# An antibody Fv against phosphoribosylglycinamide formyltransferase

The target is phosphoribosylglycinamide formyltransferase from Negativicutes, or possibly one domain of it.

Target sequence: MTGEELALEIRKLLLIEGNISETQAAKLIGMSQQNFSQKLKSGTLRYSEVNKLLNALGYEITWNKTKSPNND

Starting design: VH: QVQLKESGPGLVAPSQSLSITCTVSGFSLTRYGVHWVRQPPGKGLEWLGVIWSDGDTSYNSALMSRLSINRDNSKSQVFLKLNSLQTDDTAIYYCARLDYGRRRAGDYWGQGTLVTVSA VL: DIQMTQSPASLSASVGETVTITCRASENINRFLAWYQHKQGKSPQLLVYNANKLDEGVPSRFSGSGSGTQFSLKINSLQPEDFGSYYCQHSLGQHRTFGGGTKLEIK

In silico complex, binder last:
């Protein structure tokens, strides 16, 4: 997943979760709206920033171990 | 089996400092923030502040000059310190995990501890 | 800080009546509002989160509504166990602010 693909997924999530503005999303994570919008546009949000936003929206990031693609 | 429990001094003299420990179990302090709330006798709930999962703090602006919140992640403990106590700091003090509508999450509150500030 | 103005401060009603408590935010908080019940001698209990979603185990006679700056908690068919205090709380941003509370007394 590229930073641009992540930004698109975040924008979709903000819409689904109640048409949350980027100003409101920035407030949920303690960031200025300008900084948040710039990081979203450039795909440079840190893991800690994404995790904080998702947690504020009721989501949790988890690890799922997968099978080896070549185990056969 | 998320639990929070406050442990405080009970009685404290004015001008001294209050220290309350919140001991948590069933969750990691690196994944959930812990809030402090108090209720003075006969009054409403007052939010005091929070230590977030990343260690950042936010404080009620009316109290921020006297208030600090710290934690020890390895001991699953959160610490409230309130300086320069006055008698109107008498209250039941709660620590709580206040979720924001997280899936499978609810709010979890300690039982509260009464602190009386008296000469 | 975002201010929460809650009304009424106190309310008396009979069992079986429907009551409504209101809360106003000083700025647009979207849906980031919760309602709490606080009975004397107990810890506060979450009733409603995200403005209109009931917490698990909360009776369906409770309902929340509103968005933006205006919010309501409605209690249909009031029961004796509903006596106590009620608080709204916003969760937009890095602070939380409780409303001033509503003391609900059963006649």
């Amino acid at each position: 997943m590229t930073g641009e693909e992540l930004a698109l997924e975040i924008r979709k999530l903000l819409l689904i979760e109640g048409n949350i503005s980027e100003t409101q999303a920035a407030k949920l994570i303690g960031m200025s709206q300008q900084n948040f919008s710039q990081k979203l546009k450039s795909g440079t949000l840190r893991y800690s920033e994404v995790n904080k936003l998702l947690n504020a929206l009721g989501y949790e990031i988890t690890w799922n171990k997968t099978k080896s693609p070549n185990n056969d | 089996q998320v639990q929070l429990k406050e442990s405080g001094p009970g009685l404290v003299a004015p001008s001294q400092s209050l220290s309350i420990t919140c001991t948590v179990s069933g969750f990691s302090l690196t994944r959930y923030g812990v809030h402090w709330v108090r209720q003075p006798p006969g009054k409403g709930l007052e939010w005091l502040g929070v230590i977030w999962s990343d260690g950042d703090t936010s404080y009620n602006s009316a109290l921020m000059s006297r208030l600090s919140i710290n934690r020890d992640n390895s001991k699953s403990q959160v610490f409230l310190k309130l300086n320069s106590l006055q008698t109107d700091d008498t209250a039941i003090y709660y620590c709580a995990r206040l979720d924001y509508g997280r899936r499978r999450a609810g709010d979890y509150w300690g039982q509260g501890t009464l602190v009386t500030v008296s000469a | 800080d975002i201010q929460m103005t809650q009304s009424p401060a106190s309310l008396s009603a009979s069992v079986g009546e429907t009551v409504t408590i209101t809360c106003r935010a000083s700025e647009n908080i979207n849906r980031f509002l919760a309602w709490y019940q606080h009975k004397q001698g107990k810890s506060p209990q979450l009733l409603v989160y995200n403005a209109n979603k009931l917490d698990e185990g909360v009776p369906s006679r409770f309902s929340g509504s509103g968005s933006g700056t205006q919010f309501s908690l409605k209690i249909n068919s009031l029961q004796p166990e509903d006596f106590g205090s009620y608080y709204c709380q916003h969760s937009l941003g890095q602070h939380r602010t409780f409303g001033g509370g509503t003391k609900l007394e059963i006649k």

All structures and binding effects here are inferred by computation, not observed. Numbering is sequential along each chain, and binder residues are marked heavy or light.

At the start, heavy R31 and D54 form salt bridges with target E60 and K52. Heavy Y100 rests on target A56, and heavy R102 on target N55 and G58.

Light F32 and L92 flank target L28, while light E27 pairs with target K27. Hydrogen bonds run from light N28 and N30 to target Q24, and from light N30, R31 and Q94 to the target backbone at G18, E17 and L28, respectively.

Each mutant is built on and compared with the reference, the best design so far.

## Heavy G101R and light R31K

Does this mutant bind more tightly or more loosely than the starting design?

Result: More tightly, by prediction, and it becomes the reference.

In CDR-H3, heavy G101 has no lasting target contact, and arginine only grazes target G58. In CDR-L1, lysine gives up light R31's hydrogen bond to the target E17 backbone. These contacts do not explain the gain, and neither substitution can be credited alone.

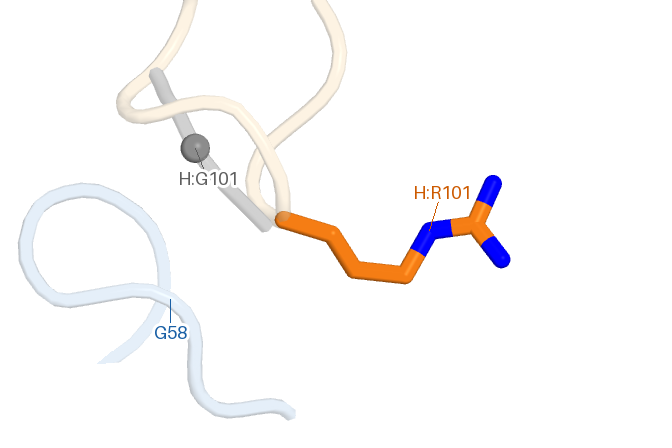
Heavy G101R beside target G58, with the old side chain gray, the new one orange and target residues blue. Throughout, dashed lines are the polar contacts of just the one model drawn; the discussion ignores those that don't recur across predictions.

## Heavy Y100E

What does heavy Y100E do to complex formation?

Result: It is predicted to leave it about unchanged, so the reference stays.

In the reference, this CDR-H3 tyrosine lies along target N55, G58, Y59 and E60, hydrogen-bonding to E60. Glutamate merely brushes target N55 and A56, while heavy R101 settles against N55. Either the ring contributes little or its neighbour compensates.

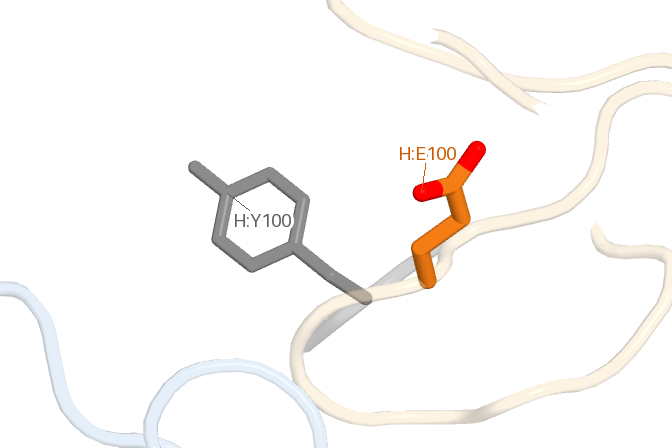
Heavy Y100E, with the old binder laid onto the new pose and no target residue near enough to draw.

## Heavy Y100R

Does heavy Y100R enhance binding?

Result: Yes, predicted binding improves, and this is the new reference.

Arginine keeps the tyrosine's contact with target N55, G58 and E60, adds a hydrogen bond to N55 and forms a salt bridge with E60. The likely advantage is a long, positive side chain reaching an acidic partner, which neither tyrosine nor glutamate offers.

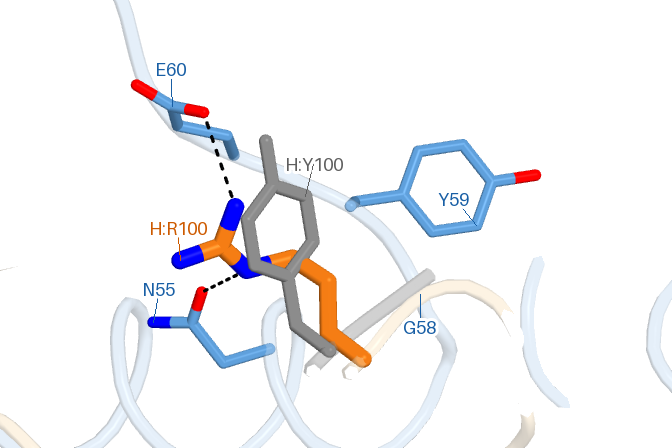
Heavy Y100R with target N55, G58, Y59 and E60.

## Light E27Q and S91Y

Does binding get worse or better with this pair?

Result: Much worse, according to the prediction. Neither substitution is kept.

Glutamine in CDR-L1 reduces light E27's salt bridge with target K27 to a hydrogen bond. In CDR-L3, tyrosine only skims target L28, as serine does. Heavy R103 gains contact with target A56 and L57, while heavy R100 leaves target G58. Lost charge pairing or added bulk could each be responsible.

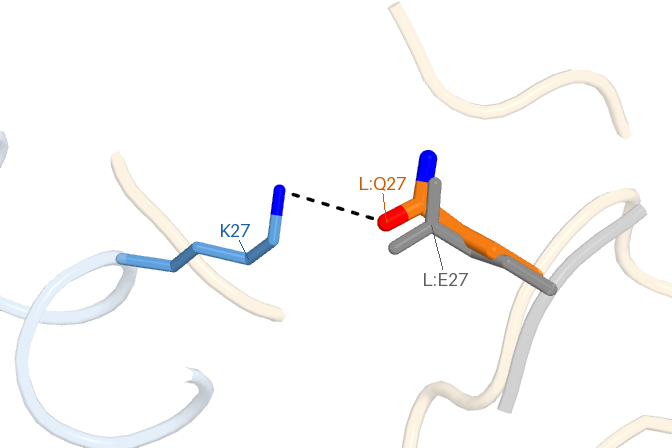
Light E27Q beside target K27.

## Heavy R101N

Is binding tighter or looser with heavy R101N?

Result: Neither; it is predicted to bind about as well, and the reference stands.

Asparagine, like arginine, only grazes target G58. Heavy R103 and light N30 gain hydrogen bonds to the target backbone at L57 and N19, respectively, while heavy R100 fits less closely against target E60. A positive charge seems unnecessary at heavy 101.

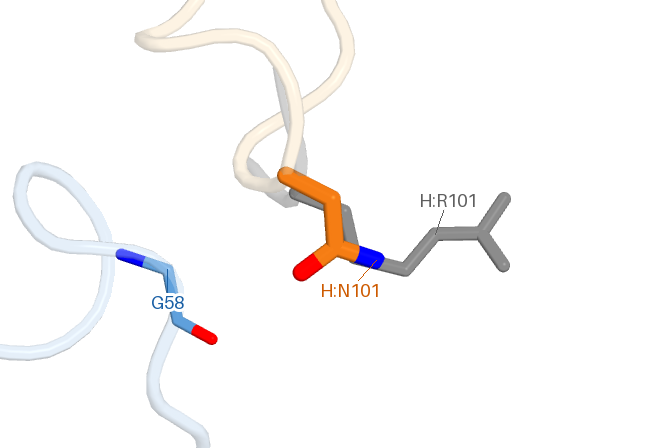
Heavy R101N beside target G58.

## Heavy R103L

How does heavy R103L affect complex formation?

Result: Complex formation is predicted to be disfavoured, so arginine stays.

In the reference, this CDR-H3 arginine forms a salt bridge with target E17 and hydrogen-bonds to its backbone. Leucine can do neither and leans on target L57, while heavy R100 loses contact with target G58. The nonpolar contact apparently cannot replace the polar anchor.

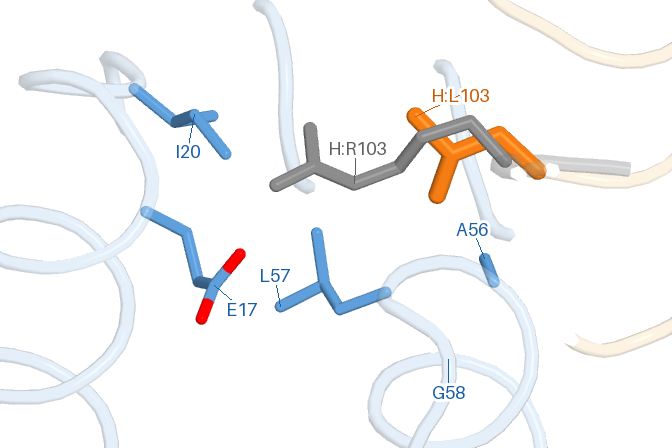
Heavy R103L with target E17, I20, A56, L57 and G58.

## Light R96L

Does light R96L strengthen binding?

Result: Yes, the prediction is stronger binding, and this mutant becomes the reference.

Neither residue at this CDR-L3 position keeps contact with the target, and heavy R100 fits less closely against target E60, so the contacts do not explain the gain. Leucine might help indirectly, by removing a charge near the arginine-rich CDR-H3.

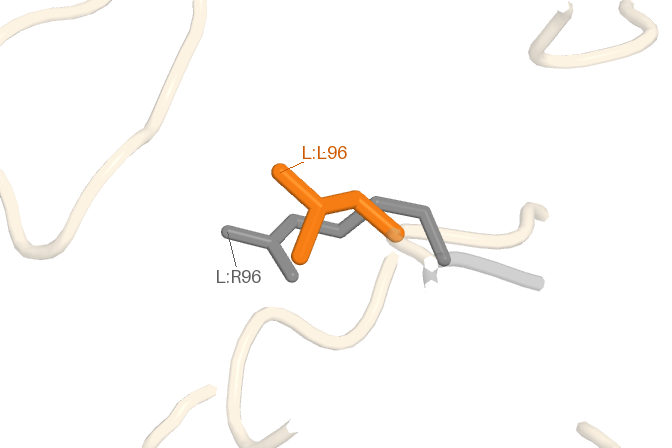
Light R96L, with no target residue near enough to draw.

## Light Q94W

Is binding worse or better with light Q94W?

Result: Worse, by prediction, and the reference is unchanged.

This CDR-L3 glutamine hydrogen-bonds to the target L28 backbone and rests against target I29 and G30. Tryptophan still covers I29 and G30 and reaches target K52, but trades the L28 bond for a backbone-to-backbone one with target K27. Heavy R100 shifts from target Y59 toward E60. The glutamine's hydrogen bond may be worth more than extra surface.

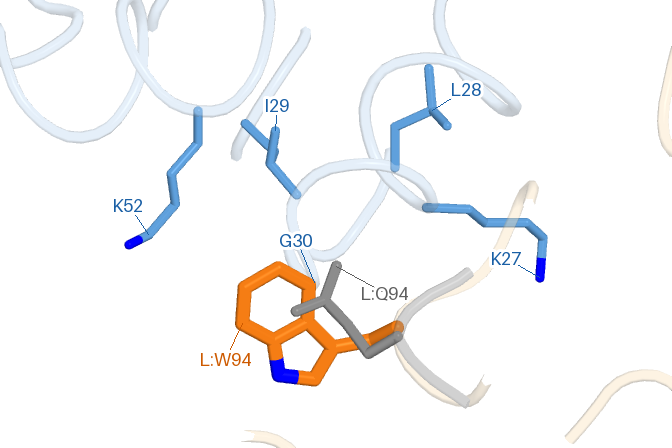
Light Q94W with target K27, L28, I29, G30 and K52.

## Light F32V and Q94Y

Does this mutant bind more tightly or more loosely?

Result: Far more loosely, the prediction suggests, and it is set aside.

No reliable pose emerges, so new contacts cannot be described. In the reference, light F32 of CDR-L1 covers target I20 and L28, and light Q94 bonds to the L28 backbone. Valine may be too short for that hydrophobic patch, but this mutant cannot separate the substitutions.

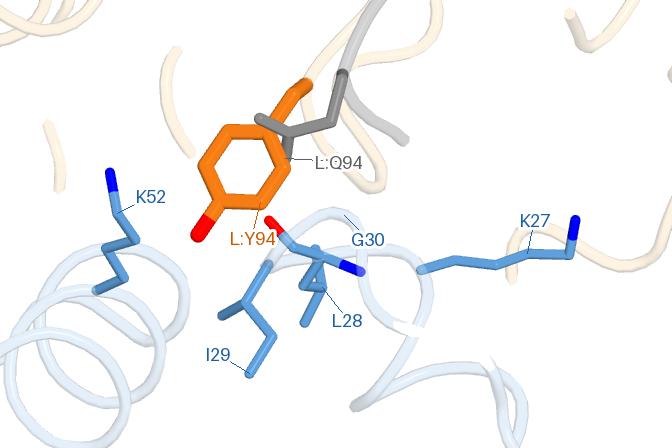
Light Q94Y, with the mutant laid onto the earlier design's pose, beside target K27, L28, I29, G30 and K52.

## Light N30H

What is the effect of light N30H on complex formation?

Result: It is predicted to be disfavoured, so asparagine remains.

This CDR-L1 asparagine links the target G18 backbone and target Q24 through hydrogen bonds. Histidine keeps the G18 bond and presses against G18 and target I20, but loses Q24. Light Q94 also slips off target I29. The compact amide seems better shaped to span the gap.

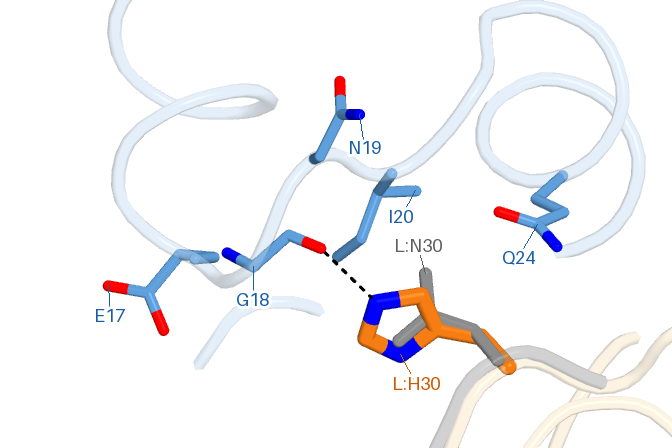
Light N30H with target E17, G18, N19, I20 and Q24.

## Heavy R100Y and light G93N

Does this pair enhance binding?

Result: No, predicted binding is about the same, and the reference stays.

Tyrosine retains contact with target N55 but loses the arginine's hydrogen bond there and its salt bridge with target E60. In CDR-L3, asparagine sits against target K27, which glycine only brushes. Heavy R103 and R104 gain contacts with target L57 and L28, respectively. These gains may offset the loss of arginine.

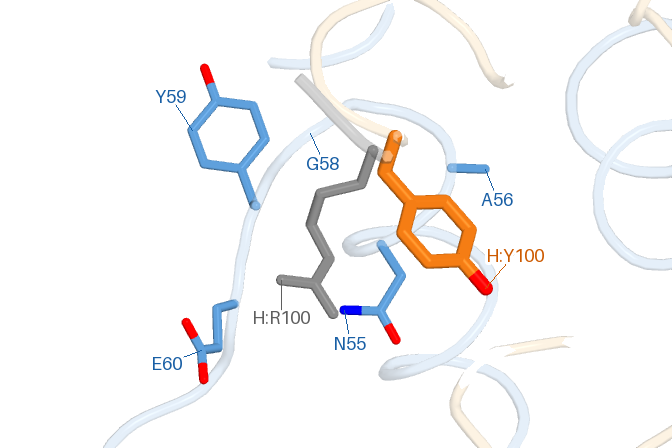
Heavy R100Y with target N55, A56, G58, Y59 and E60.

## Heavy R100Y and R103F

Does binding get worse or better with these substitutions?

Result: Predicted binding gets worse, and neither is carried forward.

Tyrosine rests on target N55 and phenylalanine on target L57, giving up the arginines' salt bridges with target E60 and E17. Heavy D54 also loses its pairing with target K52. The outcome fits a preference for charge pairing, though the cost cannot be divided between the substitutions.

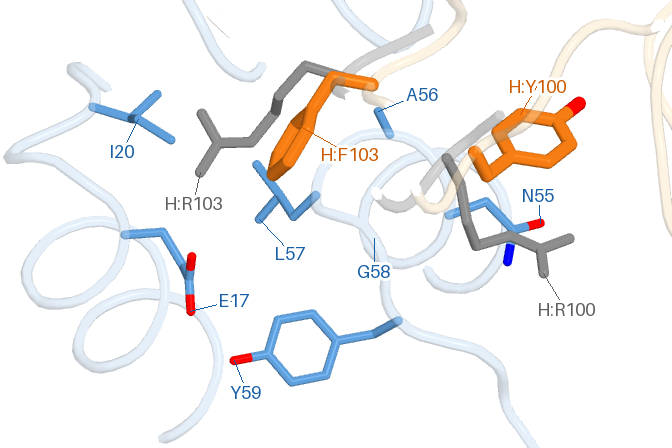
Heavy R100Y and R103F with target E17, I20, N55, A56, L57, G58 and Y59.

## Light G93Q

Does light G93Q tighten or loosen binding?

Result: Neither; predicted binding is similar, so glycine is retained.

Glycine skims target K27 and L28, and glutamine skims only K27, while heavy R104 gains contact with L28. The position appears to have room for a polar side chain without benefiting from it.

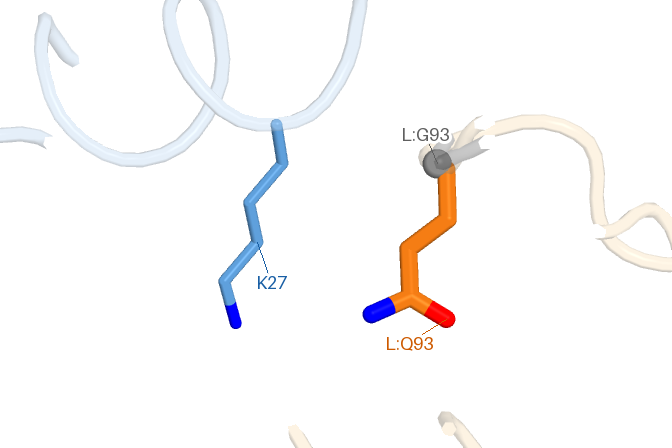
Light G93Q beside target K27.

## Light N30D

How does complex formation respond to light N30D?

Result: It is predicted to be strongly disfavoured, and the reference holds.

The mutant yields no dependable pose. Aspartate matches asparagine in size but cannot donate a side-chain hydrogen bond to the target G18 backbone, and it brings negative charge near target E17. Either could explain why it fares worse than histidine, which keeps the G18 bond.

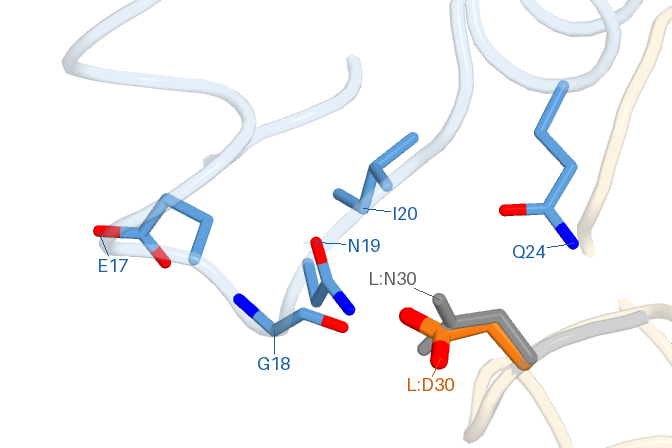
Light N30D, with the mutant laid onto the earlier design's pose, beside target E17, G18, N19, I20 and Q24.

## Light Q94Y

Does light Q94Y alone enhance binding?

Result: No, it is predicted to reduce binding, so glutamine stays.

Tyrosine lies over target L28, I29 and G30 and hydrogen-bonds to target K52. As with tryptophan, the bond to the L28 backbone disappears and heavy R100 leaves target Y59. The penalty is smaller than with light F32V included, suggesting that losing phenylalanine adds its own cost.

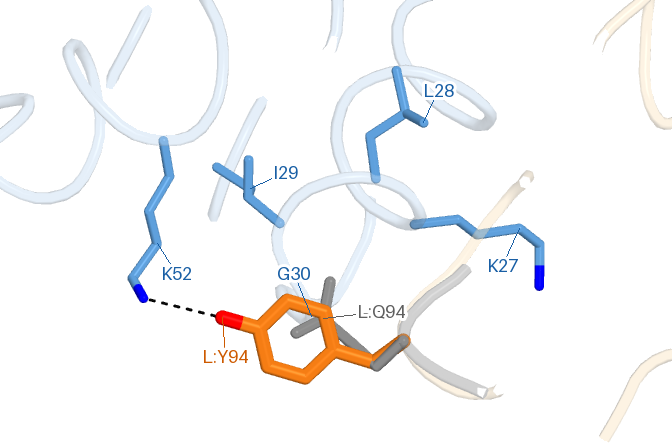
Light Q94Y with target K27, L28, I29, G30 and K52.

## The final design

The best design carries heavy Y100R and G101R with light R31K and R96L. It is predicted to bind far better than the starting design, and its interface is modelled with confidence.

Final design: VH: QVQLKESGPGLVAPSQSLSITCTVSGFSLTRYGVHWVRQPPGKGLEWLGVIWSDGDTSYNSALMSRLSINRDNSKSQVFLKLNSLQTDDTAIYYCARLDRRRRRAGDYWGQGTLVTVSA VL: DIQMTQSPASLSASVGETVTITCRASENINKFLAWYQHKQGKSPQLLVYNANKLDEGVPSRFSGSGSGTQFSLKINSLQPEDFGSYYCQHSLGQHLTFGGGTKLEIK

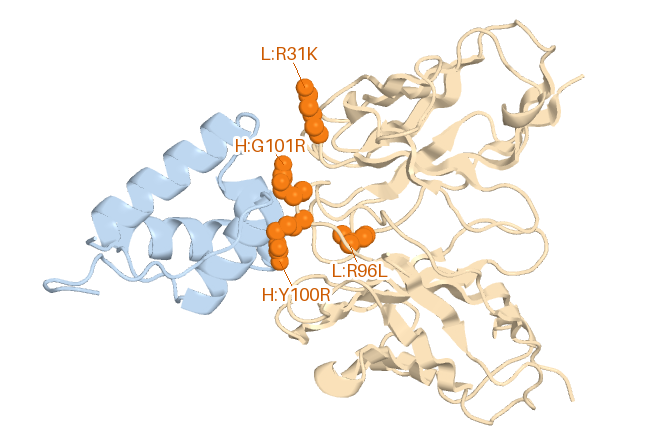
The whole final complex, with the target pale blue, the binder pale orange and side chains that differ from the start as orange spheres.

## What does this target want from a binder?

The predictions favour complementary charges: arginine at heavy 100 for target E60 and at heavy 103 for target E17. The final model also pairs heavy R31 with target E60, heavy D54 and D56 with target K52, and light E27 with target K27, though none of these is tested alone.

Around target L28, the model places hydrophobic light F32 and L92, with heavy R104 and light Q94 bonding to the target backbone. The predictions favour amides at light 30 and 94, where specific hydrogen bonds seem to outweigh broader contact. Away from the target, they prefer leucine to arginine at light 96, while heavy 101 and light 93 appear tolerant.

They argue against hydrophobic replacements at heavy 103, aromatic rings at light 94, and histidine or especially aspartate at light 30. Light E27Q with S91Y, and light F32V with Q94Y, are both predicted to be very costly.